User: An arginine on a helix of the WYL domain-containing protein faces my antibody Fv. How do the two proteins meet?

Target: MKPNSPSFTFAPESHKRNVPMDHLRVELSASCFYLFSYHHMDVAKFESGDGKDTITISFLNRRVRISGTDLRDWAMALQTRTIESIKPVPTRYSALGSEGGAVEAIEIEDTSTQG

Starting Fv: VH: QVQLQESGPGLVAPSQSLSITCTVSGFSLTDYAVNWVRQPPGKGLEWLGMIFRKGSTQYNSALKSRLSISKDNSKSQVFLKMNSLHTDDTARYYCAREDYYAMWYWGQGTTVTVSS VL: DIVLTQSPASLSASVGETVTITCRASGNVRNYVAWYQQKQGKSPQLLVYYASRLADGVPSRFSGSGSGTQYSLKINSLQPDDFGSYYCQHTYTSVTFGGGTKLEIK

This is the structural model for those sequences.
């Protein structure tokens, strides 16, 4: 069982390994979040460079861009739909490196008007 | 029930070292970071440093050379050590639990007087 | 290091009034701002976190707002229990408290 990180929470123990999550909760703040259906995930892209990791996920008409540090293993966890939630944390958690995956920023873009 | 309680020496001479223990209950030190904050008499709050869940530390840059924070997860204790004390270090010393956004739970604090 | 400038340093007001305390950061703190109340001789107590979220049990007459470098705590319809000291705090790159505001009864 992988431990949670500052920014990422695995599904509850009763559901983790044998029942993939239906939705991913992306928390923009303590008072605002989105629930994205994993069934609507089209493509997820991982990029690493300049000391920063980025995960970009397409969900129908939304593009979610997640930036921070130590995100590679969490990007891989999208394959098994075992991530319950993602939230940003203060940048000082990224600077320490020993705390695991830490998200500095989350941007959500409406792509239905891209043209 | 989450509780934090500081225990310190009360009176300490200048140039000596300060050691304060924060004993916690109602939560695990493997799940939450703990911060140290002090308040000189009649003055504002000053952050000293913190210890993260996995044991890494961060310190107030102005005090870093004199500070050491450690913990014993099995005893539910966090330790603050400050070397080379000055009378300006007279303050009430608090420990507080953090949840990434803020310090939700505070101890009652312990007063340390640095005087010859 | 990001410096917080809290104003005013002291404020006199009557029960029933509305007051606003401000906190300006020298750099963007990404809404990682908290507000604390401290009564004489007591430990600080969390009022607001993440700029605008009320801590559990805090009356709705308290509200936080702001973004970037400018943040405010507003107290509507002051009650006798609201008098004391208030501190802003950021937790973004490090931890820093504002200088504090003493709220006194007029």
């Amino acid at each position: 069982m992988k431990p949670n990180s500052p920014s990422f929470t695995f599904a509850p123990e009763s559901h983790k390994r044998n029942v993939p999550m239906d939705h991913l909760r992306v928390e923009l703040s303590a008072s605002c979040f989105y629930l994205f259906s994993y069934h609507h995930m089209d493509v997820a892209k991982f990029e690493s460079g300049d000391g920063k990791d980025t995960i970009t996920i397409s969900f129908l008409n939304r593009r979610v861009r997640i930036s921070g540090t130590d995100l590679r293993d969490w990007a891989m966890a999208l394959q098994t739909r075992t991530i319950e939630s993602i939230k940003p944390v203060p940048t000082r958690y990224s600077a320490l490196g020993s705390e695991g995956g830490a998200v500095e920023a989350i941007e959500i873009e409406d792509t239905s008007t891209q043209g | 029930q989450v509780q934090l309680q500081e225990s310190g020496p009360g009176l300490v001479a200048p140039s000596q070292s300060l050691s304060i223990t924060c004993t916690v209950s109602g939560f695990s030190l493997t799940d939450y970071a703990v911060n140290w904050v002090r308040q000189p008499p009649g003055k504002g709050l000053e952050w000293l440093g913190m210890i993260f869940r996995k044991g890494s530390t961060q310190y107030n840059s102005a005090l870093k050379s004199r500070l050491s924070i450690s913990k014993d997860n099995s005893k539910s204790q966090v330790f603050l050590k400050m070397n080379s004390l000055h009378t300006d270090d007279t303050a009430r010393y608090y420990c507080a639990r953090e949840d990434y956004y803020a310090m939700w739970y505070w101890g009652q604090g312990t007063t340390v007087t640095v005087s010859s | 290091d990001i410096v917080l400038t809290q104003s005013p340093a002291s404020l006199s007001a009557s029960v029933g009034e509305t007051v606003t305390i401000t906190c300006r950061a020298s750099g963007n703190v990404r809404n990682y701002v908290a507000w604390y109340q401290q009564k004489q001789g007591k430990s600080p107590q969390l009022l607001v976190y993440y700029a605008s979220r009320l801590a559990d049990g805090v009356p709705s007459r308290f509200s936080g707002s702001g973004s970037g470098t400018q943040y405010s705590l507003k107290i509507n319809s002051l009650q006798p229990d609201d008098f004391g000291s208030y501190y802003c705090q950021h937790t973004y790159t490090s931890v820093t408290f504002g200088g504090g505001t003493k709220l006194e009864i007029k």

Advisor: With each chain numbered sequentially, that arginine is target R92, which forms a salt bridge with heavy-chain E98. Light-chain loops cover target V89 through R92, while heavy-chain CDR-H2 reaches target L96 and E99. All structures and binding outcomes here are computed, without experimental backing.

User: Is predicted binding preserved, improved, or reduced following heavy-chain E98S/light-chain T91I?

Advisor: Greatly reduced. Serine cannot keep the salt bridge to target R92 and may not reach target Y93, the glutamate's hydrogen-bond partner. Light-chain T91 bonds to target R92 through its backbone. The variant has no reliable pose, and either substitution could contribute.

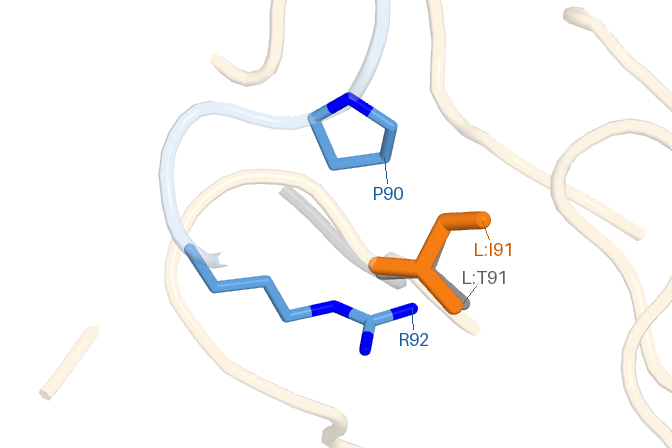
Light-chain T91I overlaid on the parent pose near target P90 and R92, with the old side chain gray, the new orange and target residues blue. Dashes in these pictures mark polar contacts in a single prediction; the text follows the consensus of the predictions, so the two can differ.

User: Is heavy-chain Y101H likely to gain or lose affinity?

Advisor: It is predicted to lose affinity. This CDR-H3 tyrosine only grazes target K87 and P88, and the histidine variant cannot be placed confidently. A smaller, more polar ring may suit this proline-rich stretch poorly.

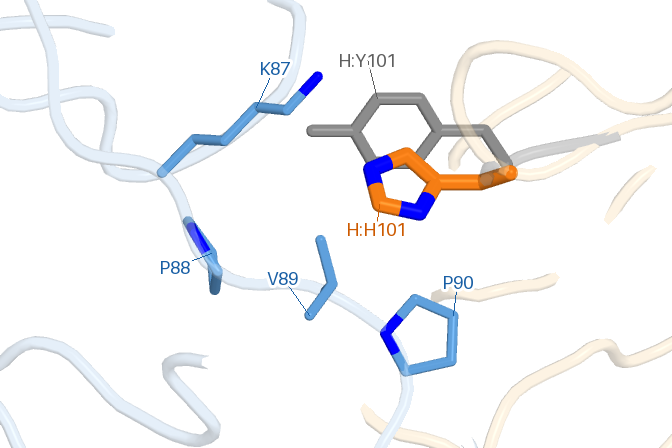
Heavy-chain Y101H overlaid on the parent pose beside target K87 through P90.

User: Categorise light-chain T93Y/V95D: affinity-enhancing, affinity-reducing, or affinity-neutral.

Advisor: Affinity-reducing, by prediction. In CDR-L3, the threonine rests against target T91 and the valine brushes target R92. Added bulk or a partly buried charge might interfere, but the new contacts are uncertain.

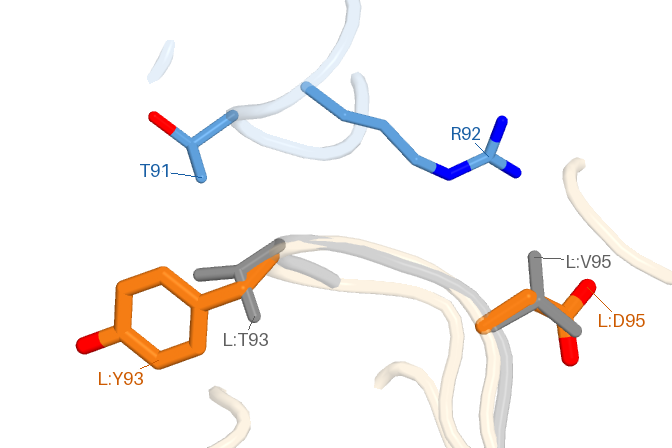
Light-chain T93Y/V95D overlaid on the parent pose near target T91 and R92.

User: Characterise the binding outcome of heavy-chain Y101R/light-chain Y92P.

Advisor: Severely impaired binding is predicted, with no dependable pose. Light-chain Y92 pairs its backbone with target T91 and R92, and proline, lacking an amide hydrogen, could disrupt that pairing. The new arginine might also repel target K87.

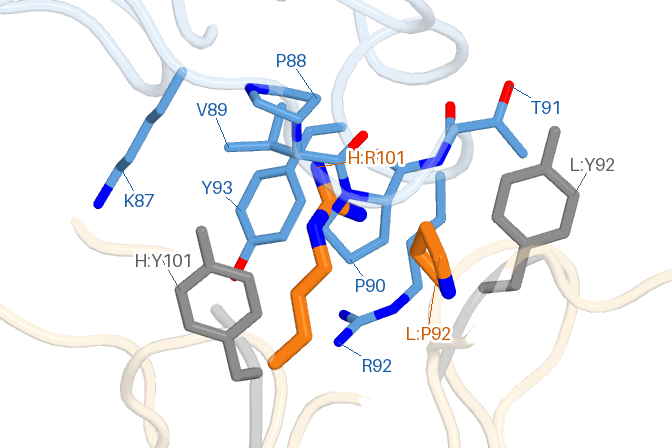
Heavy-chain Y101R/light-chain Y92P overlaid on the parent pose along target K87 through Y93.

User: Could heavy-chain Y101F/light-chain N31D cost the binder some grip?

Advisor: No, the predicted grip tightens, and this becomes the parent sequence. Where tyrosine skims the surface, phenylalanine nestles against target P6, V89, P90 and Y93, a largely nonpolar patch. The aspartate gains faint contact with target S29 and A30. This trial cannot apportion the credit.

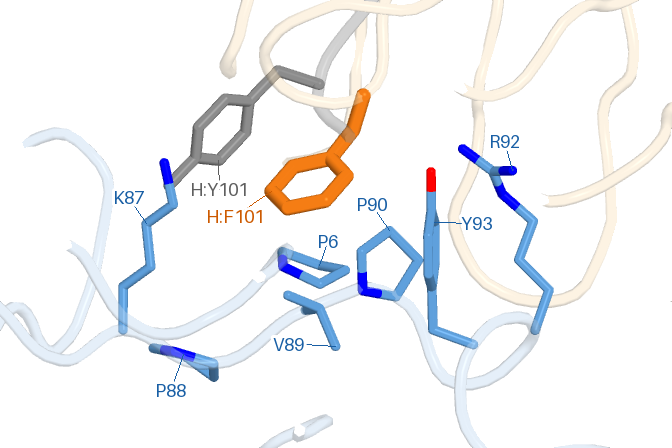
Heavy-chain Y101F, with the old binder overlaid on the new pose, near target P6, V89, P90 and Y93.

User: Is binding preserved, improved, or reduced following heavy-chain A33G/S56I?

Advisor: Preserved, in the model. Heavy-chain position 33 makes no lasting contact either way, and isoleucine, like serine, only brushes target L96. As with every neutral trial, the parent sequence stays.

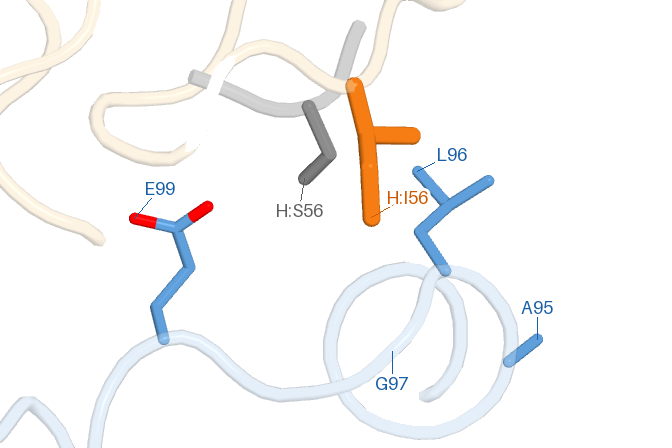
Heavy-chain S56I near target L96 and E99.

User: Assess whether heavy-chain Q58E is likely to gain or lose affinity.

Advisor: It is expected to lose affinity. Glutamine lies against target R92, whereas glutamate hardly reaches it and forms no salt bridge. An opposite charge nearby apparently cannot replace that packing.

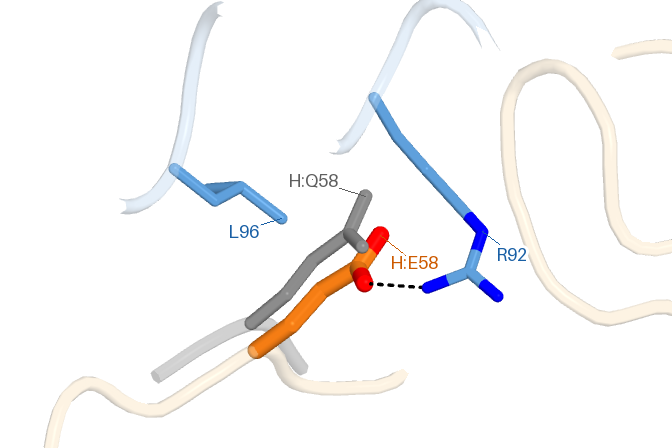
Heavy-chain Q58E near target R92 and L96.

User: How would you categorise heavy-chain F101Y/light-chain T91G?

Advisor: Affinity-neutral, as modelled. The restored tyrosine keeps target V89, P90 and Y93 but loses P6. Glycine retains the hydrogen bond to target R92, which needs only backbone.

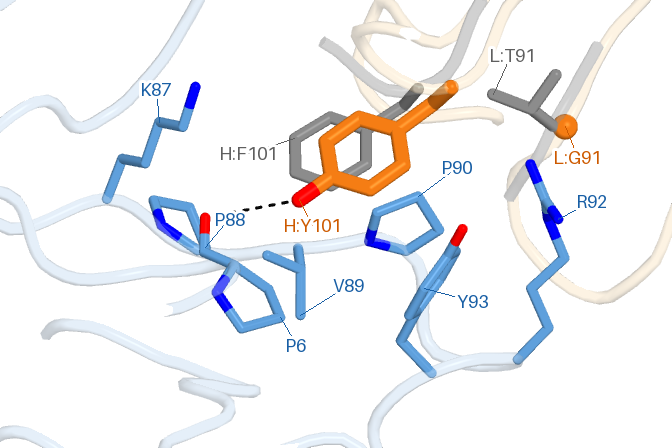
Heavy-chain F101Y/light-chain T91G near target P6, V89, P90, R92 and Y93.

User: Characterise the outcome of light-chain D31N/S52A.

Advisor: Essentially unchanged predicted binding. Faint contacts with target S29 and A30 disappear, while light-chain R53 engages target A30, perhaps compensating. Undoing either half of heavy-chain Y101F/light-chain N31D is thus tolerated alongside another substitution, leaving the source of that gain unresolved.

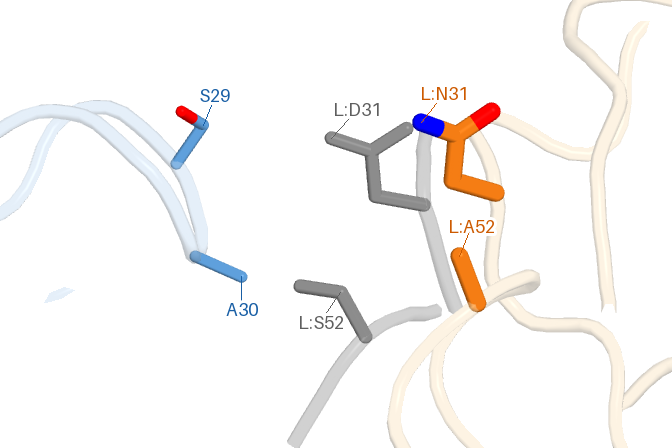
Light-chain D31N/S52A near target S29 and A30.

User: Could light-chain S94K cost some grip?

Advisor: No, the computed grip stays about as before. Both residues merely skim target R92, so the added positive charge probably lies too far out to matter.

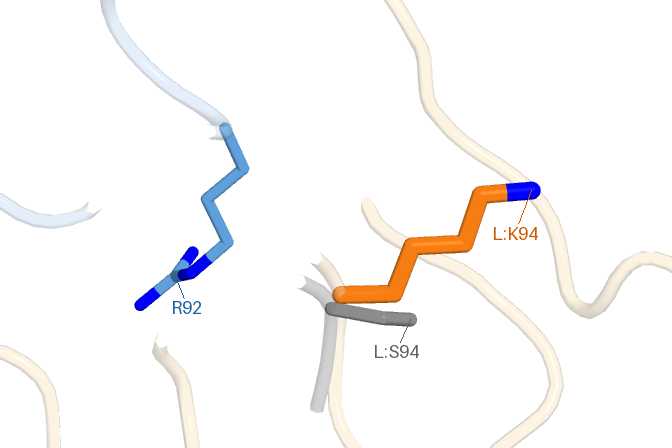
Light-chain S94K beside target R92.

User: Is predicted binding preserved, improved, or reduced following heavy-chain E98R/light-chain Y92R?

Advisor: Greatly reduced. Target R92 would face a like charge in place of its salt-bridge partner, and the tyrosine covering target P90 and T91 is gone too. Repulsion is plausible, though no trustworthy pose shows it.

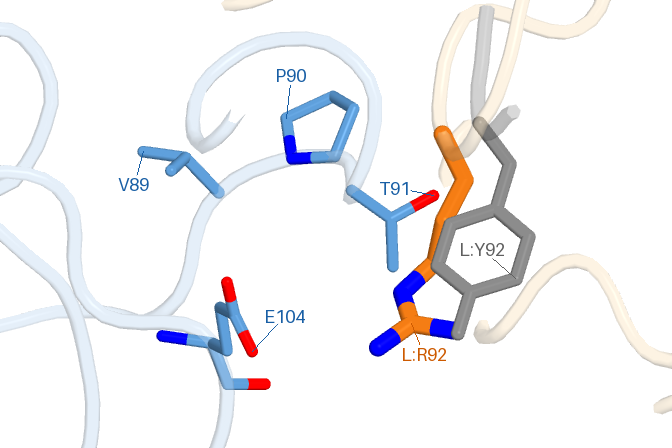
Light-chain Y92R overlaid on the parent pose near target P90, T91 and E104.

User: Is heavy-chain E98W alone likely to gain or lose affinity?

Advisor: It is predicted to lose a great deal. Tryptophan is bulky and uncharged, and the variant finds no convincing placement. This isolates the position, suggesting that the glutamate's bonds to target R92 and Y93 anchor the interface.

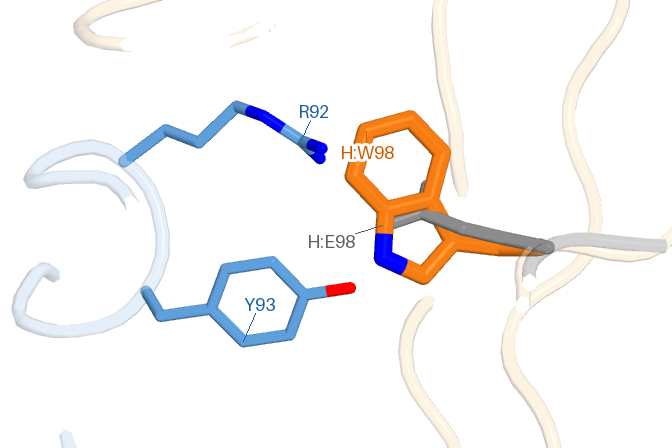
Heavy-chain E98W overlaid on the parent pose beside target R92 and Y93.

User: Categorise heavy-chain F101I/light-chain S52T.

Advisor: Affinity-neutral, by prediction. Of phenylalanine's partners, isoleucine keeps only target P90, while threonine grazes target A30 as serine does. The contacts do not explain this tolerance, but an aromatic ring seems optional.

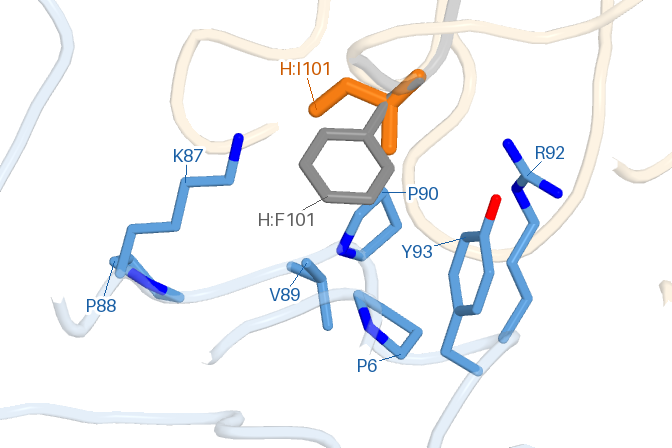
Heavy-chain F101I near target P6, V89, P90 and Y93.

User: Characterise the outcome of heavy-chain F101W/light-chain Y92W.

Advisor: Impaired binding is expected. The light-chain tryptophan keeps the backbone pairing and still covers target P90 and T91. The heavy-chain tryptophan leaves the nonpolar patch for target K87, so it may be too large, although its effect is not isolated.

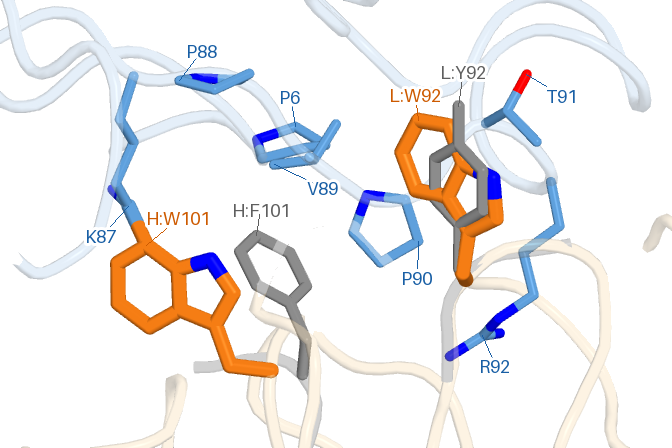
Heavy-chain F101W/light-chain Y92W near target P6 and K87 through R92.

User: Could light-chain R53E/Y92T loosen the grip?

Advisor: No, the modelled grip holds. Threonine gives up the ring's packing but keeps the backbone bonds to target T91 and R92, and glutamate settles against target A30. Light-chain R30 gains hydrogen bonds to target V89, T91 and E104, possibly offsetting the loss.

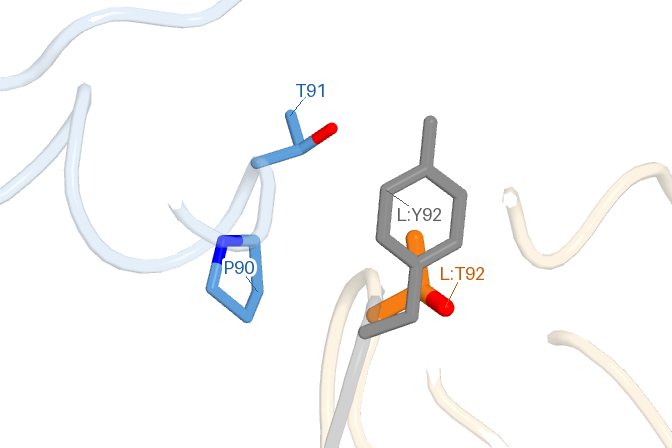
Light-chain Y92T beside target P90 and T91.

User: Is binding preserved, improved, or reduced following heavy-chain R53K?

Advisor: Preserved, in the prediction. Lysine loses arginine's hydrogen bond to the backbone of target E99 but lies against that residue and keeps the salt bridge. Either positive side chain seems adequate.

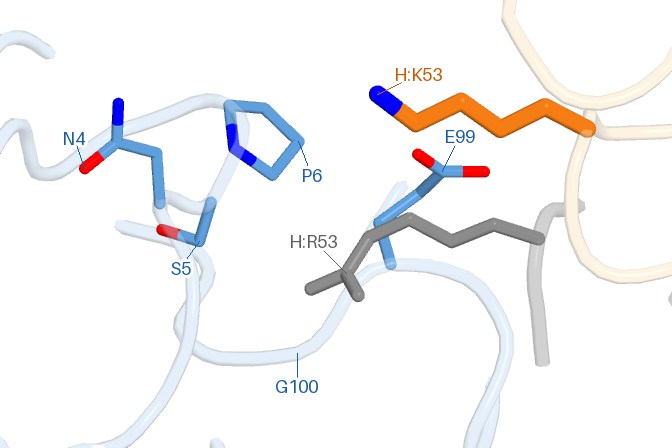
Heavy-chain R53K near target P6, E99 and G100.

User: Assess whether light-chain Y92D is likely to gain or lose affinity.

Advisor: It is predicted to gain affinity and becomes the parent sequence. Aspartate sheds the ring's packing, keeps the backbone pairing, and hydrogen-bonds to both the backbone and side chain of target T91. A short acceptor apparently suits that polar edge better than a ring.

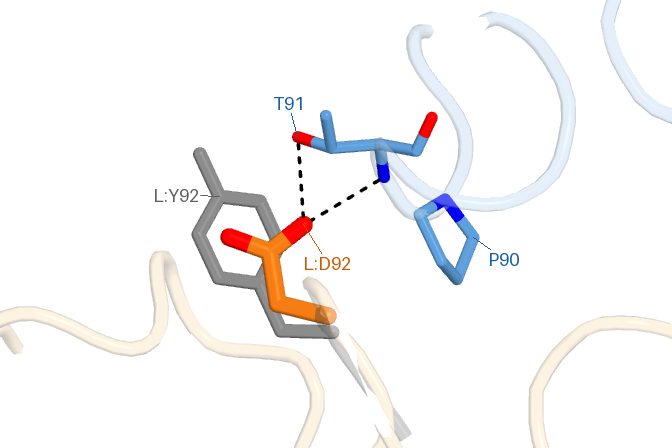
Light-chain Y92D beside target P90 and T91.

User: Categorise light-chain Y32F/S52N.

Advisor: Affinity-enhancing, as computed, and both substitutions are kept. Phenylalanine loses tyrosine's hydrogen bonds to the target backbone at P88 and V89 but lies across target P88, V89 and P90, all nonpolar. Asparagine brushes target S31 as well as A30. Either change could supply the gain.

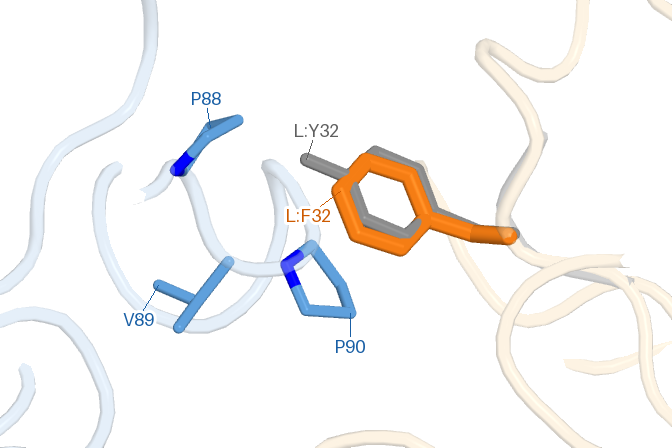
Light-chain Y32F against target P88, V89 and P90.

User: Which design is best overall, and what does this target want?

Advisor: The best carries heavy-chain Y101F and light-chain N31D/Y32F/S52N/Y92D. Its predicted binding is far better than the starting design's, with moderate confidence in the modelled interface.

Final Fv: VH: QVQLQESGPGLVAPSQSLSITCTVSGFSLTDYAVNWVRQPPGKGLEWLGMIFRKGSTQYNSALKSRLSISKDNSKSQVFLKMNSLHTDDTARYYCAREDYFAMWYWGQGTTVTVSS VL: DIVLTQSPASLSASVGETVTITCRASGNVRDFVAWYQQKQGKSPQLLVYYANRLADGVPSRFSGSGSGTQYSLKINSLQPDDFGSYYCQHTDTSVTFGGGTKLEIK

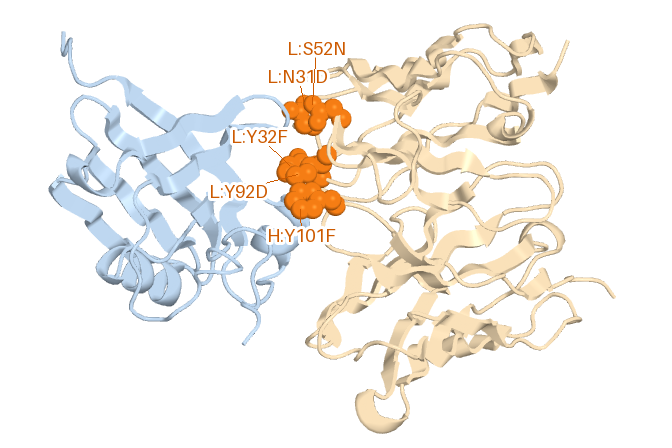
The final complex, with the target pale blue, the binder pale orange and side chains differing from the start as orange spheres.

The predictions favor, above all, glutamate at heavy-chain 98 to hold target R92 and Y93. They also favor glutamine at heavy-chain 58 against target R92, with arginine or lysine at heavy-chain 53 facing target E99.

Along target P88 through P90, they favor medium-sized hydrophobic side chains. The best design has phenylalanine at light-chain 32 and heavy-chain 101, though neither is tested alone, and tyrosine or isoleucine appears acceptable at the latter. At light-chain 92, they favor intact backbone pairing and an aspartate that bonds to target T91.

They argue against replacing heavy-chain E98, and against glutamate at heavy-chain 58 or histidine at heavy-chain 101. On the weaker evidence of paired substitutions, they also discourage tryptophan or arginine at heavy-chain 101, proline at light-chain 92, and light-chain T93Y/V95D.